# Tuning a nanobody against ribosome-binding factor A

The target is ribosome-binding factor A from Mycoplasmatota: MYNIVMNQISLRKKENQVQHLVASILMHDITNVNIQEPVVMDVKLSSDLSYLKVFVTLSGNEQKGIIALNNSALYVRKILAKSLDWRKVPEVKFYLDEVTENGSRIDQILREIQNQK

The starting nanobody, numbered sequentially along its chain, is: QVQLVESGGGLVQTGGSLRLSCAASGRTSSLFAMGWFRQAPGKEREFVSSILVKAGFAFYANSVKGRFTISRDNAKNTVYLQMNSLKAEDTAVYYCAAISEIYGPFPSPSVYAYWGQGTQVTVSS

Predicted structure:
């Protein structure tokens, strides 16, 4: 119990750090016509630091916008790799954060907790 | 412990240019980002620009985007703010600031752990 609580606190600190960094990167110069007003709503960082899921809202053009965001994922990862002093730099993937999609995302999070033991 | 020293402020005419410098000393290897805030008389400090020390990625307030450029010299632990097309509303004390840990949004002054003493910029017509 103690080690699980401490690992969750450490992971949440890293999630908060990377959420603010990614949000700032998206606000400043992702200049693609298909990406309209991206707002980072939440992130999920895997416990082994391999994957970063970034949940965003877009003001329009959501299907083309999310594709265009993911085409920028390697660029975002490059900035993270240079900026963060982590043992591992995660692969980045962007997801739409909608009410019905949030239900699906919550279910996915529950499965991940179960699989981590 | 990090110390920040600004320089390059002064009096300049509208439409003119000025370059501010901020030299960091001390435990600078712990710095994540460096940037600039400004404060006009009777106003709150406002974000101007910030740059990630290692990645070199820059952030700008909308009011200065396209006119100001932040850059850094890795060898000297110094950041610069090139201010072009200056306007009267750019008149303020400019403060250098630095982040050691990110726990909030970059435009928020509360994220910045270290501050310089400030340098006056005055833009006259």
């Amino acid at each position: 119990m103690y080690n699980i609580v401490m690992n969750q606190i450490s992971l949440r600190k890293k999630e908060n750090q990377v959420q603010h960094l990614v949000a700032s990167i998206l606000m400043h110069d992702i200049t693609n016509v298909n990406i309209q007003e991206p707002v980072v709503m939440d992130v999920k960082l895997s416990s082994d630091l391999s994957y970063l899921k970034v949940f965003v809202t877009l003001s329009g053009n959501e299907q083309k916008g999310i594709i265009a965001l993911n085409n920028s994922a390697l660029y975002v990862r490059k900035i993270l790799a240079k900026s963060l002093d982590w043992r591992k730099v995660p692969e980045v993937k962007f997801y739409l954060d909608e009410v019905t999609e949030n239900g699906s995302r919550i279910d996915q999070i529950l499965r991940e907790i179960q699989n981590q033991k | 412990q990090v110390q920040l020293v600004e320089s390059g402020g002064g009096l300049v005419q509208t439409g003119g240019s000025l370059r501010l410098s901020c030299a960091a000393s001390g435990r600078t290897s712990s710095l994540f980002a460096m940037g600039w805030f400004r404060q006009a008389p009777g106003k709150e400090r406002e974000f101007v620009s910030s740059i990630l020390v290692k990645a070199g990625f820059a952030f700008y307030a909308n009011s200065v985007k396209g006119r100001f450029t932040i850059s850094r010299d890795n060898a000297k632990n110094t950041v610069y703010l090139q201010m072009n097309s200056l306007k009267a509303e750019d008149t303020a004390v400019y403060y250098c600031a630095a982040i050691s840990e990110i726990y909030g949004p970059f435009p928020s002054p509360s994220v910045y752990a270290y501050w310089g003493q400030g340098t006056q910029v005055t833009v006259s017509s």

Every structure and outcome here is a computed prediction, and none has been confirmed by experiment.

## 1. L52Y/I102F

The L52Y/I102F mutations are predicted to leave the binder less able to bind. Originally, L52 in its CDR2 loop rests against target L21, and I102 in CDR3 against target Q17. With aromatic rings at both positions, the binder finds no reliable placement, perhaps for lack of room. The starting design stays.

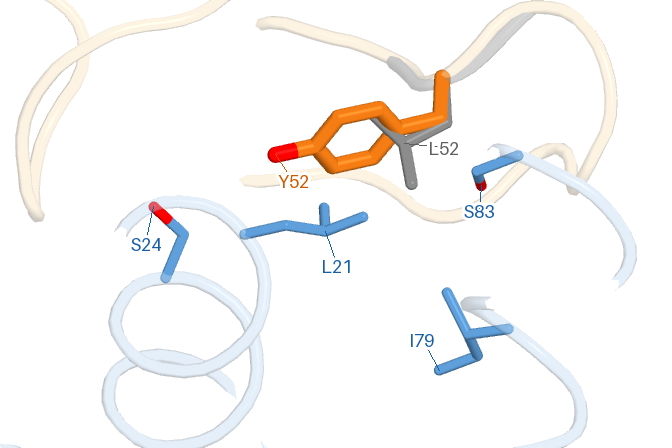
L52Y overlaid on the earlier pose, with the old side chain gray, the new one orange, and target L21, S24, I79 and S83 blue. These views use one predicted model apiece and draw its polar contacts as dashes; a bond that most other predictions lack is treated as absent in the text.

## 2. L52I/F59L

The likely effect of L52I/F59L, both in CDR2, is that binding gets neither stronger nor weaker. Isoleucine at 52 trades target L21 for S83, while leucine at 59 keeps the phenylalanine's contacts with target S24 and H28. Position 59 seems not to need a ring, but neither mutation is kept.

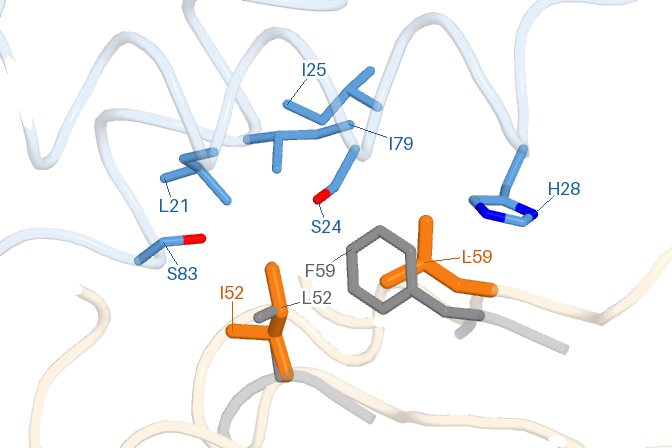
F59L and L52I with target L21, S24, I25, H28, I79 and S83.

## 3. K54R/F106W

In the model, K54R/F106W renders the binder less sticky toward the target. Beforehand, K54 in CDR2 lies against target K82, and F106 in CDR3 grazes target L21 and S24. Both side chains grow, and the binding position becomes uncertain, leaving no contacts to show which is responsible. Both mutations are dropped.

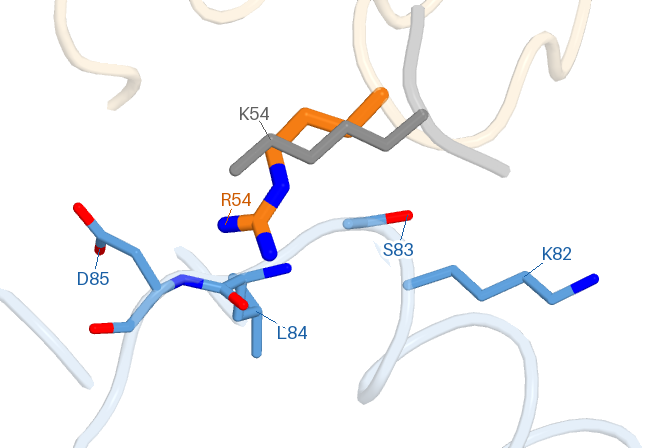
K54R with target K82, S83, L84 and D85.

## 4. F59V/F106W

Computationally, the binder carrying F59V/F106W compares unfavorably with the starting design, which stands. Again, no dependable complex emerges. Valine may be too short to replace F59 against target S24 and H28, though two setbacks involving F106W also cast suspicion on the bulky tryptophan.

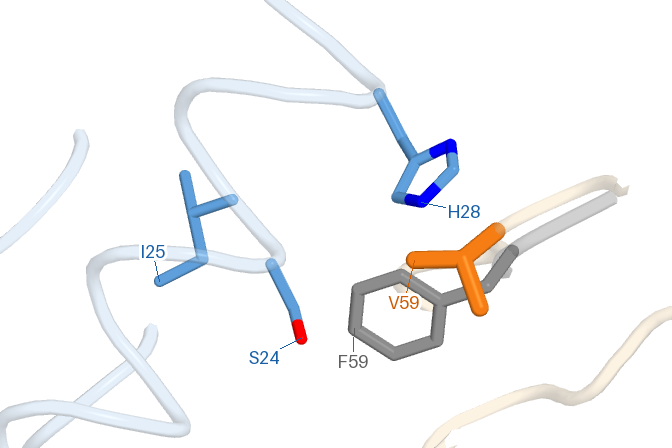
F59V with target S24, I25 and H28.

## 5. P105I/P107D

Grafting P105I/P107D onto CDR3 improves the binder's predicted grip. P105 only brushes target H20, and P107 has no steady partner, whereas I105 meets target M27 and D107 meets target H28. Framework F47 also reaches that histidine, and the binder's F106 backbone hydrogen-bonds to target S24, although its F32 loses target L21 and S83.

Removing two rigid prolines may let the loop settle along the target helix. This becomes the best design so far.

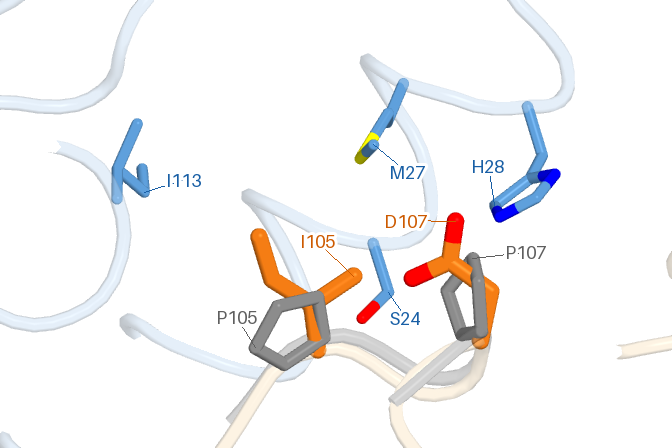
P105I and P107D with target S24, M27, H28 and I113, the old binder overlaid on the new pose.

## 6. F106L/V111A

The F106L/V111A design, altered in CDR3, is expected to be better able to bind. The smaller L106 keeps the backbone hydrogen bond to target S24 but releases target L21. The binder's F32 and I102 now both reach L21, and F32 regains target S83, suggesting that leucine makes room for them. Position 111 has no steady contact before or after, though an indirect contribution is possible. Both mutations carry forward.

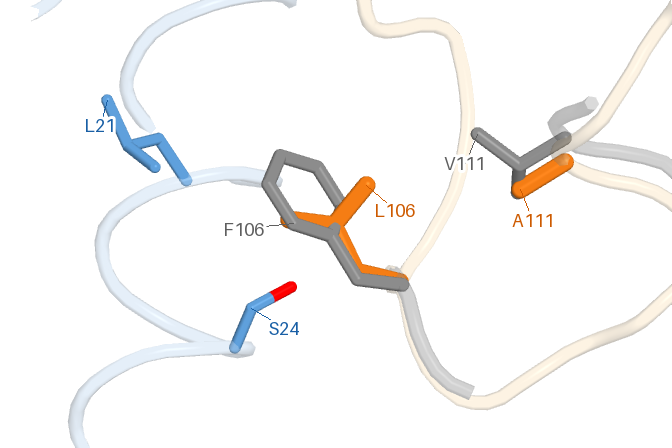
F106L and V111A with target L21 and S24.

## 7. I102T/G104R

With I102T/G104R, predicted binding gets much weaker. The binder's I102 fits against target Q17, H20 and L21, while its G104 skims target H20 and S24. Threonine offers less nonpolar surface, and arginine adds bulk and charge where there was no side chain. Either could explain why the design has no convincing placement, and it is discarded.

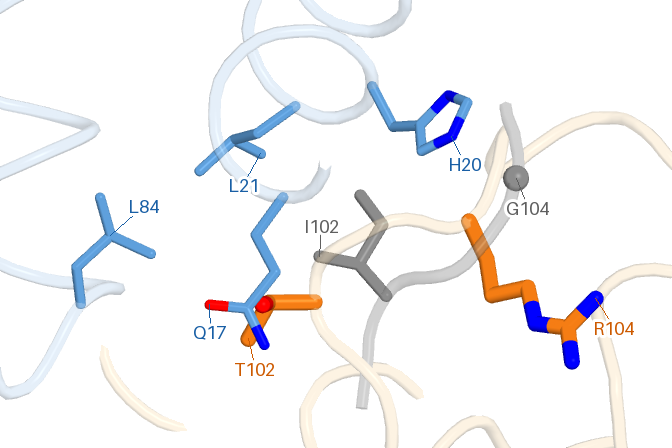
I102T and G104R overlaid on the earlier pose, with target Q17, H20, L21 and L84.

## 8. L52I/A55Y

As modelled, L52I/A55Y makes the binder far less sticky. The original CDR2 residues touch target L21 and K82 respectively, but the mutant cannot be placed with confidence. Since L52I is tolerated in design 2, crowding from the large tyrosine is the likelier cause. Neither is kept.

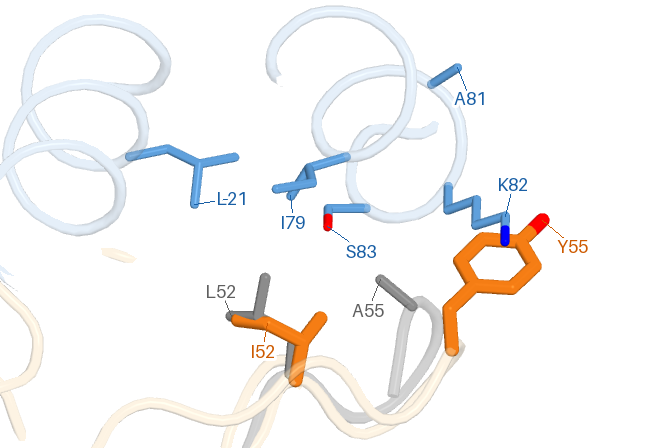
A55Y and L52I overlaid on the earlier pose, with target L21, I79, A81, K82 and S83.

## 9. I105P/L106F/D107P

The binder carrying I105P/L106F/D107P is computed to bind far less favorably than the best design so far. Restoring these original residues removes I105's packing against target A23, S24 and M27, D107's hydrogen bond to target H28, and I102's contact with target L21. The backbone bond from 106 to target S24 survives, and P107 picks up target M27, but these apparently cannot compensate. The reversal is rejected.

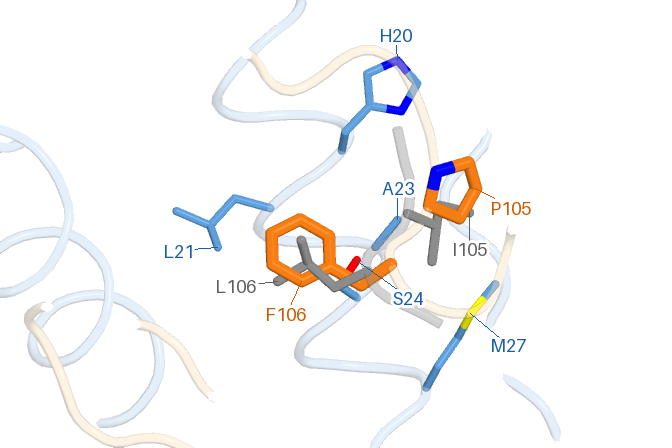
I105P and L106F with target H20, L21, A23, S24 and M27.

## 10. L52W/L106H

Adding L52W/L106H greatly loosens the modelled grip. The binder's two leucines sit against target L21 and S24 respectively, and replacing them leaves no trustworthy pose. Tryptophan may overfill the first site, while a polar histidine ring may fit the second poorly. Both leucines stay.

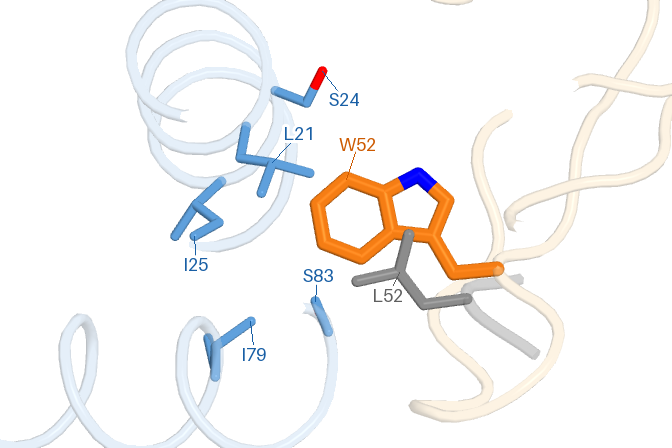
L52W with target L21, S24, I25, I79 and S83.

## 11. L52E/I102L

The L52E/I102L design is predicted to be much less able to bind. It adopts a different pose: the binder's E52 hydrogen-bonds to target S47, and its L102 lies against target M6, N7, Q8 and S47. Both original residues touch hydrophobic target L21, where a negative charge would plausibly be unwelcome. The design is set aside.

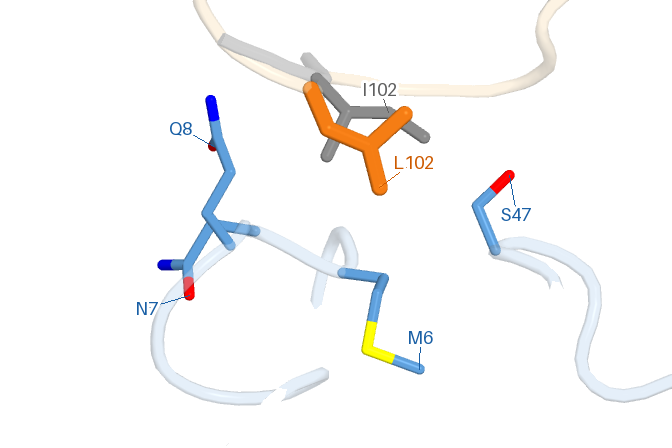
I102L with target M6, N7, Q8 and S47, the old binder overlaid on the new pose.

## 12. K54R/F59M

The expected effect of K54R/F59M is stronger binding. Where K54 only grazes the target, the longer arginine hydrogen-bonds to the backbone of target S83. Flexible M59 keeps target H28 while giving up the ring's contacts with S24 and I25. Elsewhere, the binder's E101 gains a hydrogen bond to target Q17, and its I105 loses target S24. Either mutation could drive the gain, and both carry forward.

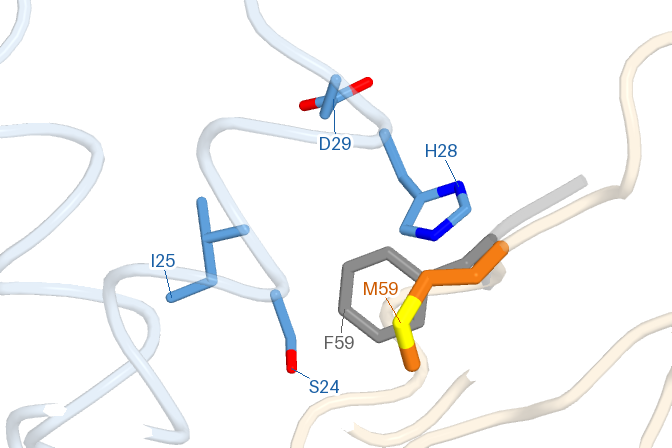
F59M with target S24, I25, H28 and D29.

## 13. R54Q/A55S/F57M

In the prediction, R54Q/A55S/F57M in CDR2 renders the binder far less sticky. Q54 lacks the bond to target S83, and the hydrogen bonds from binder Y60 to target H28 and binder E101 to target Q17 also vanish. S55 still touches target K82, and M57 retains target I25, D29 and I79, though it may brace them less well than a ring. None is kept.

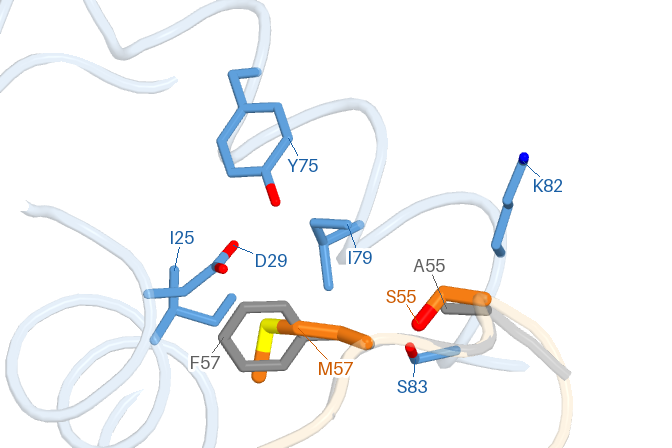
F57M and A55S with target I25, D29, Y75, I79, K82 and S83, the old binder overlaid on the new pose.

## 14. R54K/D107P

Computationally, the R54K/D107P design binds less favorably than the best design so far. Lysine loses the hydrogen bond to target S83. Proline still lies against target H28, but its side chain cannot accept a hydrogen bond as aspartate does. A new contact between binder M59 and target S24 seems insufficient to offset this, and the pair is dropped.

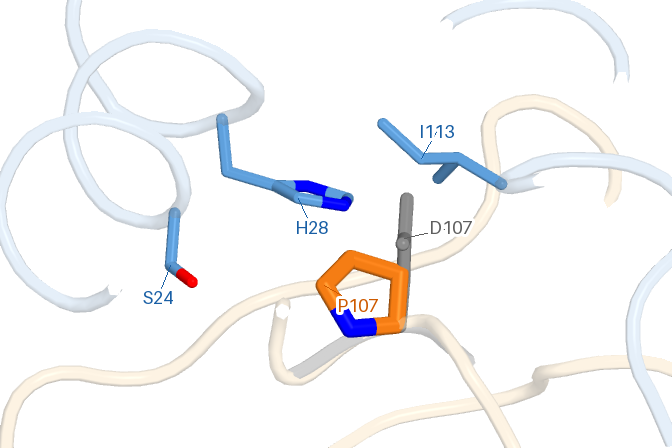
D107P with target S24, H28 and I113, the old binder overlaid on the new pose.

## 15. R54K/I99V/Y103Q

Grafting R54K/I99V/Y103Q onto the best design so far improves its predicted grip, and all three are kept. The contacts do not explain why. K54 loses the bond to target S83, CDR3 position 103 loses a backbone hydrogen bond to target H20, and position 99 has no steady contact either way. Arginine at 54 appears dispensable here, which points to D107P as the likelier problem in design 14.

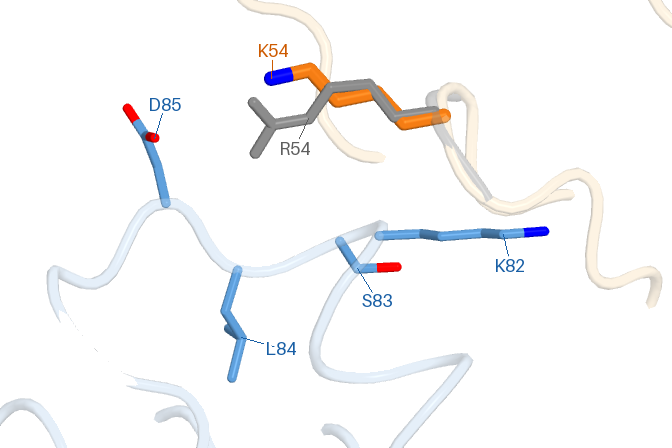
R54K with target K82, S83, L84 and D85.

## 16. L52V/I102T

The predicted effect of L52V/I102T is much weaker binding. The shorter V52 touches target S83 instead of L21, and binder A55 also reaches S83. T102 loses target L21 and only brushes Q17 and H20. Uncovering that hydrophobic leucine at both positions plausibly explains the drop, and neither mutation is kept.

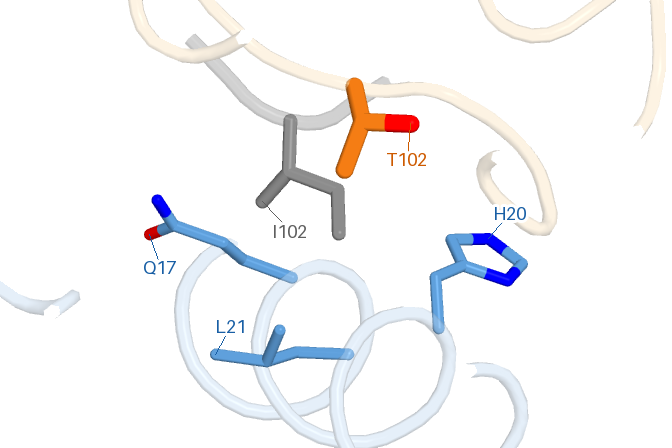
I102T with target Q17, H20 and L21.

## What this target wants from a binder

Design 15 is the best overall, predicted to bind far better than the start, with a confidently modelled interface. It carries F59M/I99V/Y103Q/P105I/F106L/P107D/V111A.

Its sequence is: QVQLVESGGGLVQTGGSLRLSCAASGRTSSLFAMGWFRQAPGKEREFVSSILVKAGFAMYANSVKGRFTISRDNAKNTVYLQMNSLKAEDTAVYYCAAVSEIQGILDSPSAYAYWGQGTQVTVSS

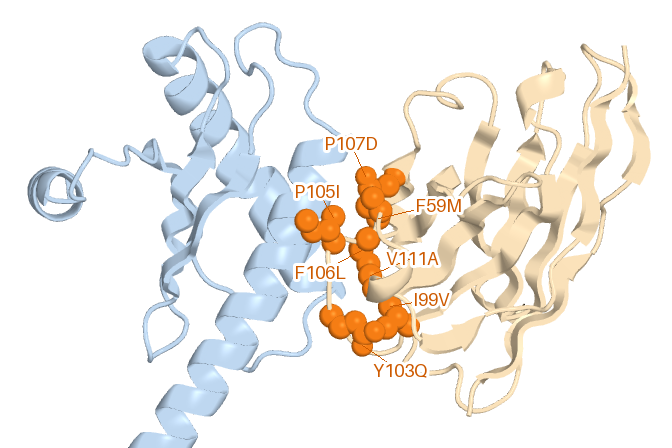
The final complex, with the target pale blue, the binder pale orange and side chains that differ from the start as orange spheres.

The predictions favor a binder that covers the target's helical face from Q17 to H28 with medium-sized hydrophobic side chains and a few hydrogen bonds. In CDR3, that means I102 against target Q17, H20 and L21, I105 against target A23 and M27, and L106 bonding through its backbone to target S24. Target H28 is a hub, hydrogen-bonded by the binder's D107 and Y60 backbone and flanked by its F47 and M59.

The other loops add nonpolar packing: aromatic F32 on target L21 and S83, L52 on target L21, small A55 on target K82, and aromatic F57 on target I25 and I79. Binder position 54 accommodates lysine or arginine.

In the binder, the predictions disfavor prolines at 105 and 107, large rings at 52 and 55, tryptophan or histidine at 106, charge at 52 or 104, and shortening L52 or replacing I102. Because every mutation comes with others, these preferences for individual positions remain inferences.